Biochemist: A lone lysine sits among the acidic, polar and oily residues of this site on an antibiotic biosynthesis monooxygenase from Cytophagales.

The target sequence is: MSLLLIANITAKPGCGPDLKPALLELVEAVRTEPACLLYELYESTESPDRFIMHERWPDQAGLDAHNQMPHMAAFQQKAGSLLDDVTLTKVEQ

The starting binder, a nanobody numbered sequentially along its chain, is: QVQLVESGGGMVQPGGSLRLSCAASGFTFGGRFMHWVRRAPGKGPEWVSTIDLDGGSTYYADSVKGRFTISRDNAKNTLYLQMNSLKPEDTALYYCAKQIGLFSRYVGDFGYWGQGTQVTVSS

Computed backbone of the complex, before any changes:
Amino acid sequence: MSLLLIANITAKPGCGPDLKPALLELVEAVRTEPACLLYELYESTESPDRFIMHERWPDQAGLDAHNQMPHMAAFQQKAGSLLDDVTLTKVEQ
Amino acid sequence: QVQLVESGGGMVQPGGSLRLSCAASGFTFGGRFMHWVRRAPGKGPEWVSTIDLDGGSTYYADSVKGRFTISRDNAKNTLYLQMNSLKPEDTALYYCAKQIGLFSRYVGDFGYWGQGTQVTVSS
């Protein structure tokens, strides 16, 4: 049973252009994780400050490992000040 | 405006139990990680526990594993911490915190905190 995640990522006003390169670097790092089935960044056509990360993980253990990867902490350290909010939706499939 | 209101603290003897609650308002409570953080007398803040958006994953500091249980009720916008087998070293002001950004256990990454509820464990 796989897990679908949608992360709604909102940058602080005007910070989307700076956040995007950091998110793209994160995508490359996450795709190296053994458990990562899908990790794909989308940006809003209506706002440069809004993004979606579309993710798929094989199970909760894979997602837990992902959450604890060093590159997740590195992203937060580098780009966390650019973020306004992140909201997750998780669906079992 | 984001509001987090902790309750349920008090004085207990070692080995006792308490259940903390945190009422959340001013933001969408579901869909994000929530945290418990504590501040012991004369110490800086210490991460205690984290729960994911639906309770599918829970994370604990080594010092509280097996004794504390984090849970949430998204219909009531409420976060809980069940504390069992309490020790004098658990004495602290306990806060719930809303994360800004992706998952982190670093307290510096938490954007919003409540006023705290005092837990005192003494013989």

Structural biologist: The structures are models, and every effect on binding is a computed estimate, untested by experiment.

Biochemist: What happens with binder glycine 31 to tyrosine, in CDR1?

Structural biologist: Gly31 makes a backbone-to-backbone hydrogen bond with target Leu88. The calculation has no clear preference, so glycine stays. Tyrosine keeps that bond and rests against target Thr87, apparently for little return.

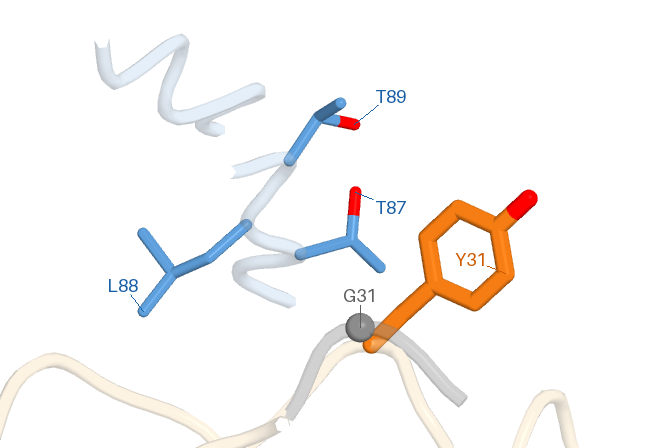
Glycine 31 to tyrosine, with the old residue gray, the new orange, and target Thr87, Leu88 and Thr89 blue. These views use one predicted model apiece and draw its polar contacts as dashes; the description keeps to bonds found in a majority of the models.

Biochemist: And phenylalanine 33 to tyrosine?

Structural biologist: This CDR1 ring lies against target Leu88. The candidate comes out about level and is set aside. Tyrosine preserves the packing and hydrogen-bonds to target Asn67, a bond that may only repay the cost of taking its hydroxyl out of water.

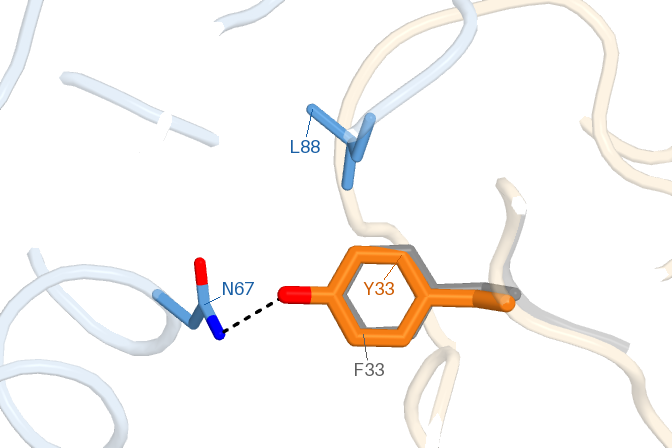
Phenylalanine 33 to tyrosine, beside target Asn67 and Leu88.

Biochemist: In CDR2, what about leucine 53 to phenylalanine?

Structural biologist: Leu53 touches target Leu88, Thr89 and Lys90. The swap is neither favored nor disfavored, so leucine remains. The ring trades Thr89 for target Leu5, while binder Asp52 loses its salt bridge to Lys90. Gains and losses may cancel.

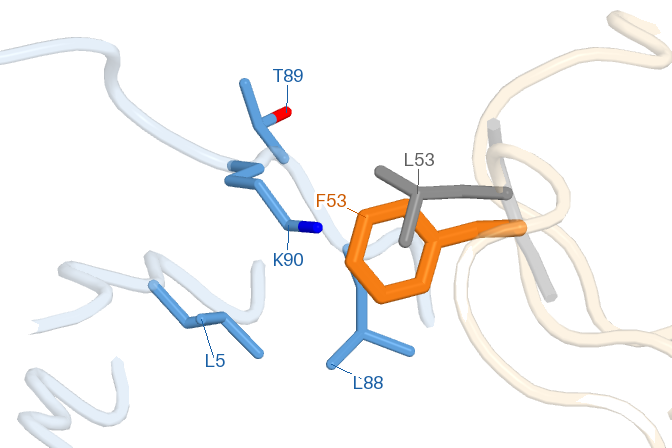
Leucine 53 to phenylalanine, with target Leu5, Leu88, Thr89 and Lys90.

Biochemist: Aspartate 54 to serine?

Structural biologist: Asp54 forms a salt bridge with that lone target lysine, Lys90. The calculation strongly disfavors this candidate and gives no reliable binding arrangement. Neutral serine cannot replace the charge pair, which probably anchors CDR2.

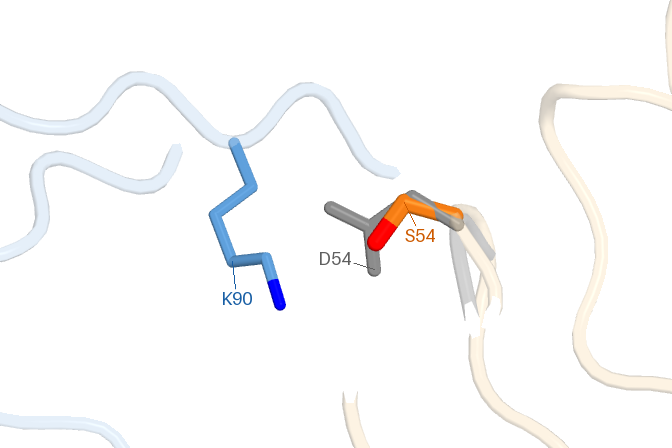
Aspartate 54 to serine, laid onto the earlier design's pose near target Lys90.

Biochemist: How does leucine 53 to tyrosine fare?

Structural biologist: Again the swap replaces leucine's packing along target Leu88 to Lys90. It is heavily disfavored, and the binder cannot be placed with confidence. Since phenylalanine is tolerated, the extra hydroxyl is the likely problem, perhaps buried without a partner.

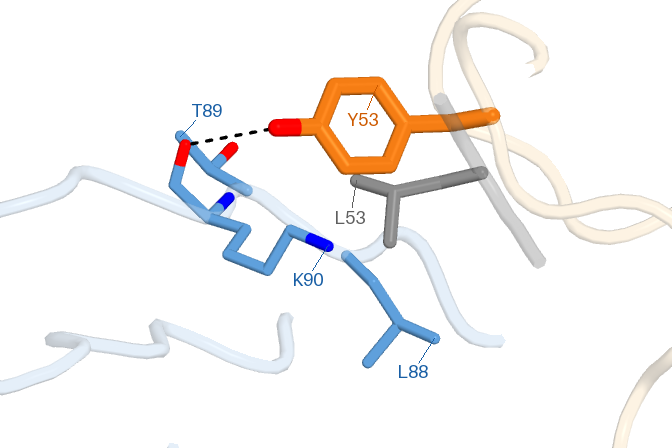
Leucine 53 to tyrosine, with target Leu88, Thr89 and Lys90.

Biochemist: In CDR3, glycine 101 to arginine?

Structural biologist: Gly101 only grazes target Gln76, Leu83 and Val86. Arginine is strongly disfavored by the calculation. There is no dependable pose to inspect, but a long, charged side chain plausibly fits poorly in this partly oily spot.

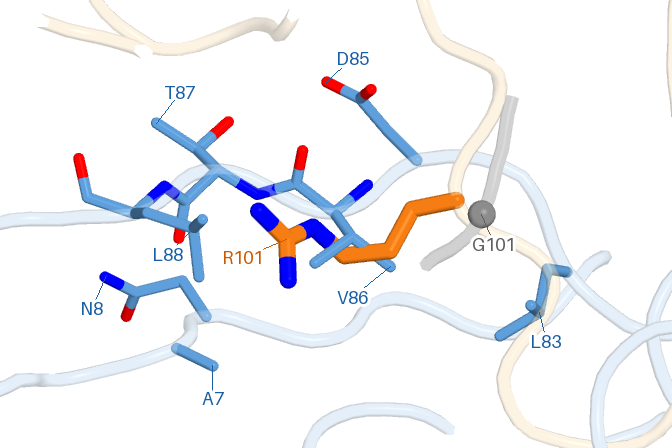
Glycine 101 to arginine, overlaid on the earlier design's pose near target Ala7, Leu83, Val86 and Leu88.

Biochemist: What about arginine 32 to lysine?

Structural biologist: Arg32, in CDR1, pairs with the charge of target Asp85. The result is about even, so the start remains the best design so far. Lysine keeps the salt bridge and adds hydrogen bonds to target Thr87 and the Val86 backbone. Binder Ile100 loses contact with target Leu83, possibly offsetting them.

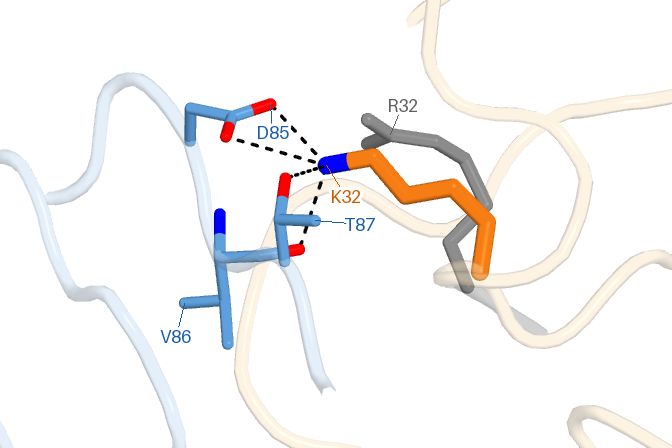
Arginine 32 to lysine, with target Asp85, Val86 and Thr87.

Biochemist: And glycine 101 to phenylalanine?

Structural biologist: Glycine offers just those glancing contacts with target Gln76, Leu83 and Val86. The calculation disfavors the swap. The ring reaches target Met72, Phe75, Leu83 and Val86, but binder Leu102 loses its packing against Phe75 and its backbone hydrogen bond to Gln76. Together with arginine, this suggests that bulk here disturbs the loop's seating.

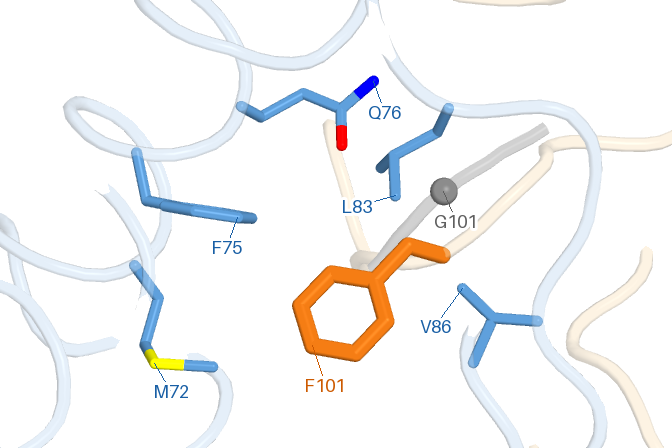
Glycine 101 to phenylalanine, among target Met72, Phe75, Gln76, Leu83 and Val86.

Biochemist: Phenylalanine 33 to serine?

Structural biologist: Phe33 supplies packing against target Leu88. This candidate is disfavored. Serine makes no lasting target contact, and binder Tyr59 loses its hydrogen bond to target Asn67. A small polar group probably leaves the leucine poorly covered.

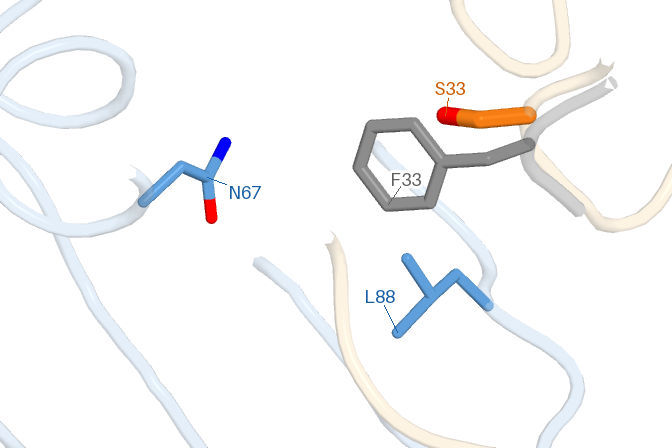
Phenylalanine 33 to serine, near target Asn67 and Leu88.

Biochemist: What does arginine 32 to histidine do?

Structural biologist: Arg32 holds the salt bridge to target Asp85. The calculation favors histidine, making this the best design so far. Its ring packs against target Thr87 and hydrogen-bonds to both Thr87 and the Val86 backbone. Lysine makes those bonds too without a gain, so the compact ring's fit may be the difference. Elsewhere, binder Asp52 gains a bond to target Gln60 but sits near the like charge of target Asp64.

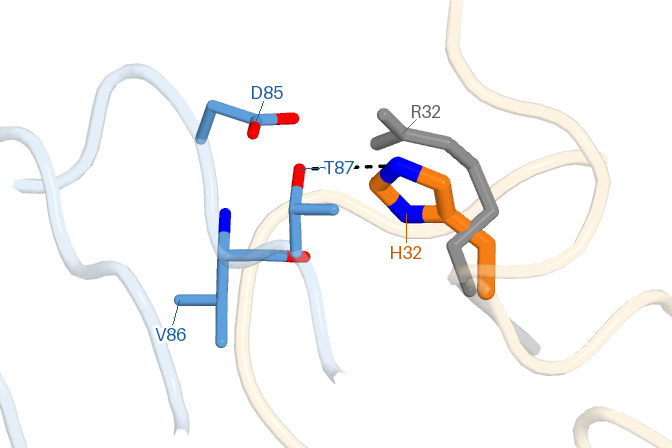
Arginine 32 to histidine, with target Asp85, Val86 and Thr87.

Biochemist: With His32 carried forward, what about glycine 31 to glutamate?

Structural biologist: Gly31 still pairs its backbone with target Leu88. Glutamate is disfavored, although it keeps that bond and touches target Thr87. The contacts don't explain the drop; negative charge may be unwelcome beside a target strand bearing Asp84 and Asp85.

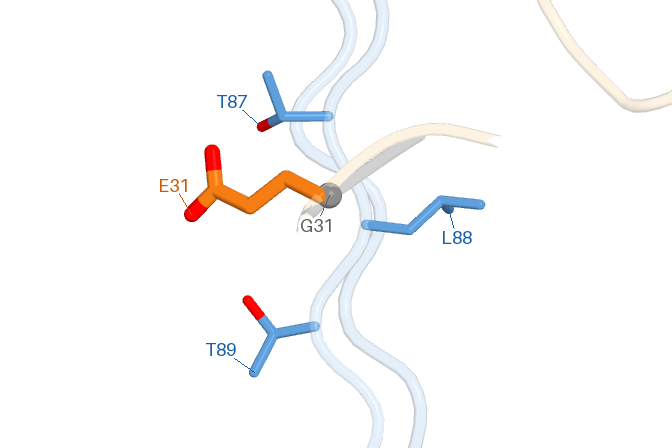
Glycine 31 to glutamate, beside target Thr87, Leu88 and Thr89.

Biochemist: Leucine 102 to phenylalanine?

Structural biologist: Leu102, in CDR3, rests on target Met72 and Phe75, its backbone hydrogen-bonded to Gln76. The swap is favored by the calculation and joins His32 in the best design so far. Phenylalanine retains those contacts and also reaches target Ile9 and Val86. The larger ring probably fills the hydrophobic pocket between helix and strands more completely.

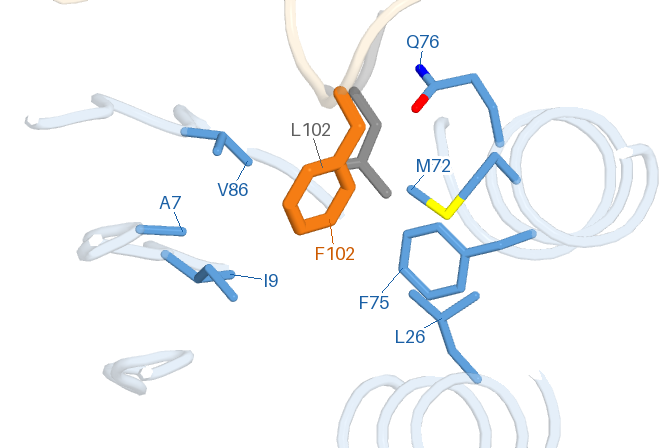
Leucine 102 to phenylalanine, among target Ile9, Met72, Phe75, Gln76 and Val86.

Biochemist: And phenylalanine 33 to leucine?

Structural biologist: Phe33 leans on target Leu88. The calculation disfavors the replacement. Leucine scarcely reaches Leu88, and binder His32 loses its hydrogen bond to target Thr87. With tyrosine tolerated and serine disfavored, the position seems to need an aromatic ring's size and shape.

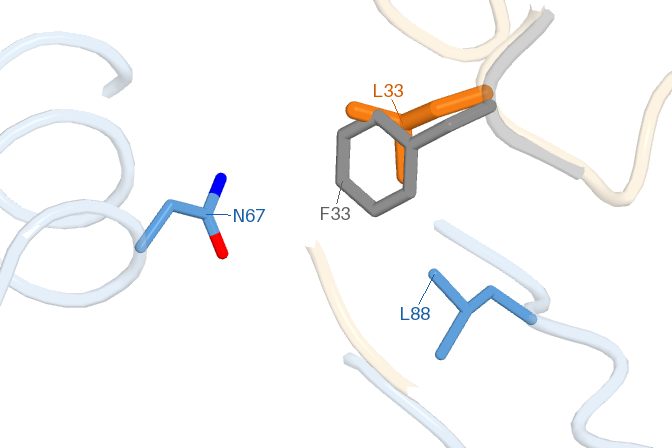
Phenylalanine 33 to leucine, near target Asn67 and Leu88.

Biochemist: How about glycine 31 to aspartate?

Structural biologist: Glycine contributes its backbone bond to target Leu88. This candidate is strongly disfavored. Aspartate keeps the bond and touches target Thr87, but binder Thr28 loses contact with that threonine, and binder His32 loses its hydrogen bonds to target Val86 and Thr87. Holding its charge nearer the backbone than glutamate does, aspartate may unsettle CDR1 more.

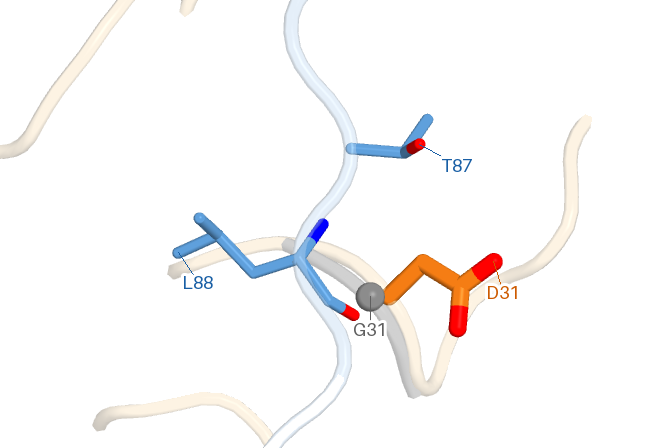
Glycine 31 to aspartate, beside target Thr87 and Leu88.

Biochemist: Serine 57 to asparagine?

Structural biologist: Ser57, in CDR2, hydrogen-bonds to Gln60 and Asp64 on a target helix. Asparagine is disfavored by the calculation. It merely rests against Asp64, with both bonds gone, so the short hydroxyl probably suits the spacing better than an amide.

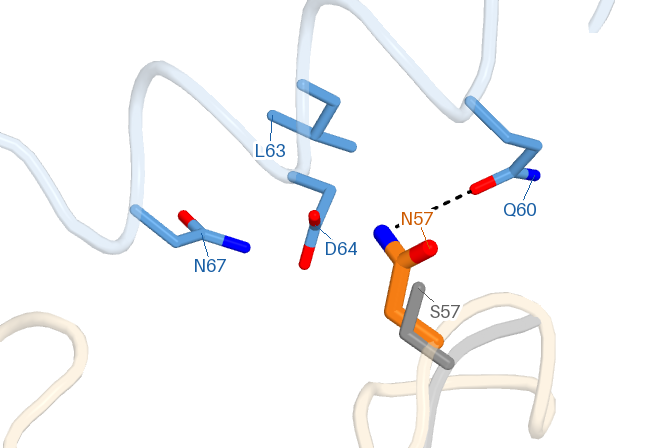
Serine 57 to asparagine, with target Gln60, Leu63, Asp64 and Asn67.

Biochemist: What happens with glycine 111 to lysine?

Structural biologist: Gly111, in CDR3, has no persistent contact with the target. The calculation favors this candidate, which becomes the best design so far. Lysine has no steady partner on the target either. Binder Asp54 gains packing against target Lys90, while binder Lys98 loses its salt bridge to target Asp85. The effect may be indirect, and the contacts leave it unexplained.

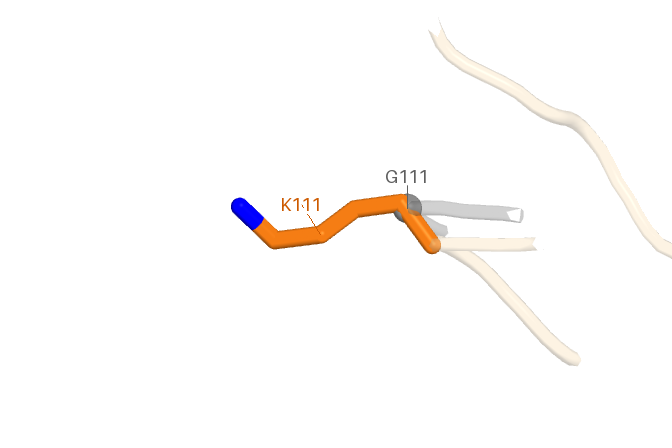
Glycine 111 to lysine, with no target residue close enough to draw.

Biochemist: And aspartate 52 to threonine?

Structural biologist: Asp52 hydrogen-bonds to target Gln60 and forms a salt bridge with target Lys90. The swap is disfavored. Threonine only brushes Gln60, and other contacts slip, including binder Tyr59's packing against target Gln68. The carboxylate probably helps hold CDR2 between helix and strand.

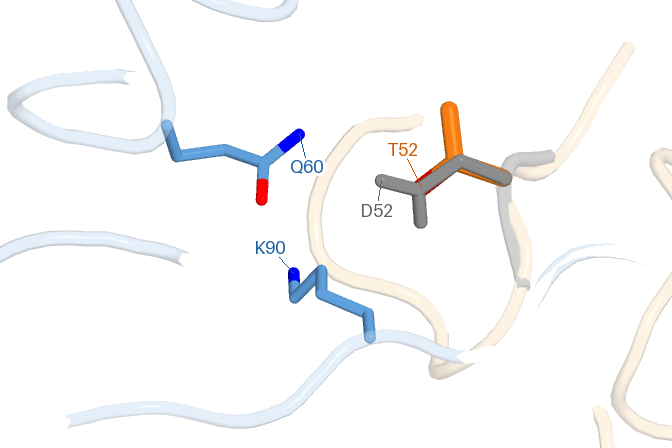
Aspartate 52 to threonine, with target Gln60 and Lys90.

Biochemist: Glycine 31 to tryptophan?

Structural biologist: Gly31 has its backbone link to target Leu88. The calculation disfavors tryptophan. The link survives and the ring lies against target Thr87, but binder His32 loses its hydrogen bond there. Tyrosine is tolerated alongside binder Arg32, so the cost may reflect the larger ring or competition with histidine.

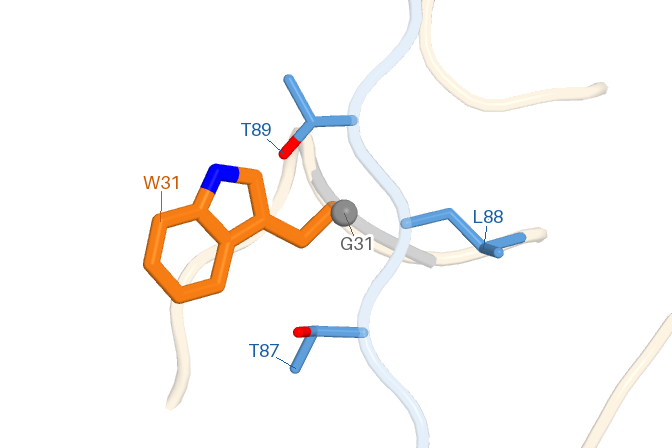
Glycine 31 to tryptophan, beside target Thr87, Leu88 and Thr89.

Biochemist: What about aspartate 52 to lysine?

Structural biologist: Asp52 links target Gln60 and Lys90. Reversing its charge is heavily disfavored, and no trustworthy pose emerges. Threonine simply removes the attraction, whereas lysine probably adds repulsion from Lys90.

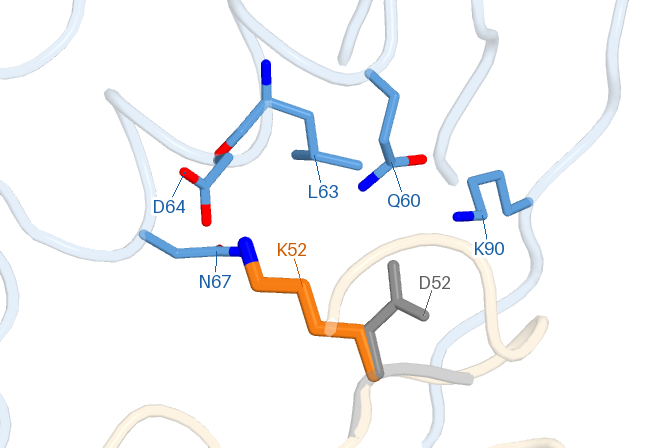
Aspartate 52 to lysine, laid onto the earlier design's pose near target Gln60, Asp64, Asn67 and Lys90.

Biochemist: Which design comes out best overall?

Structural biologist: The one combining arginine 32 to histidine, leucine 102 to phenylalanine and glycine 111 to lysine. The calculation strongly favors it over the start and predicts its interface with confidence.

Its sequence is: QVQLVESGGGMVQPGGSLRLSCAASGFTFGGHFMHWVRRAPGKGPEWVSTIDLDGGSTYYADSVKGRFTISRDNAKNTLYLQMNSLKPEDTALYYCAKQIGFFSRYVGDFKYWGQGTQVTVSS

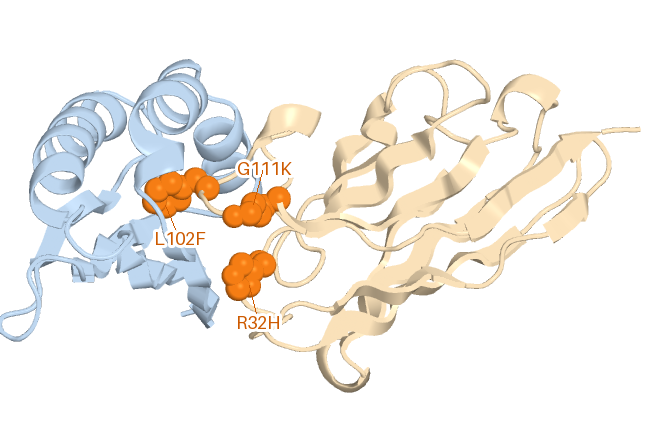
The whole final complex, with the target pale blue, the binder pale orange, and side chains that differ from the start as orange spheres.

Biochemist: So what does this target want from a binder?

Structural biologist: In CDR3, the predictions favor phenylalanine at binder position 102, filling the pocket lined by target Ala7, Ile9, Met72, Phe75 and Val86, with glycine beside it at 101. They also prefer lysine at 111, for unclear reasons.

In CDR2, they favor aspartates at 52 and 54 facing target Lys90, a nonpolar leucine or phenylalanine at 53, and a small hydroxyl at 57 toward target Gln60. In CDR1, they favor glycine at 31 pairing with the target's strand, histidine at 32 against target Thr87, and an aromatic ring at 33 over target Leu88.

They disfavor removing either CDR2 charge, lysine at 52, tyrosine at 53, asparagine at 57, bulk at 101, and acids or tryptophan at 31. An added contact seems to be worth little when it costs a neighboring residue its own.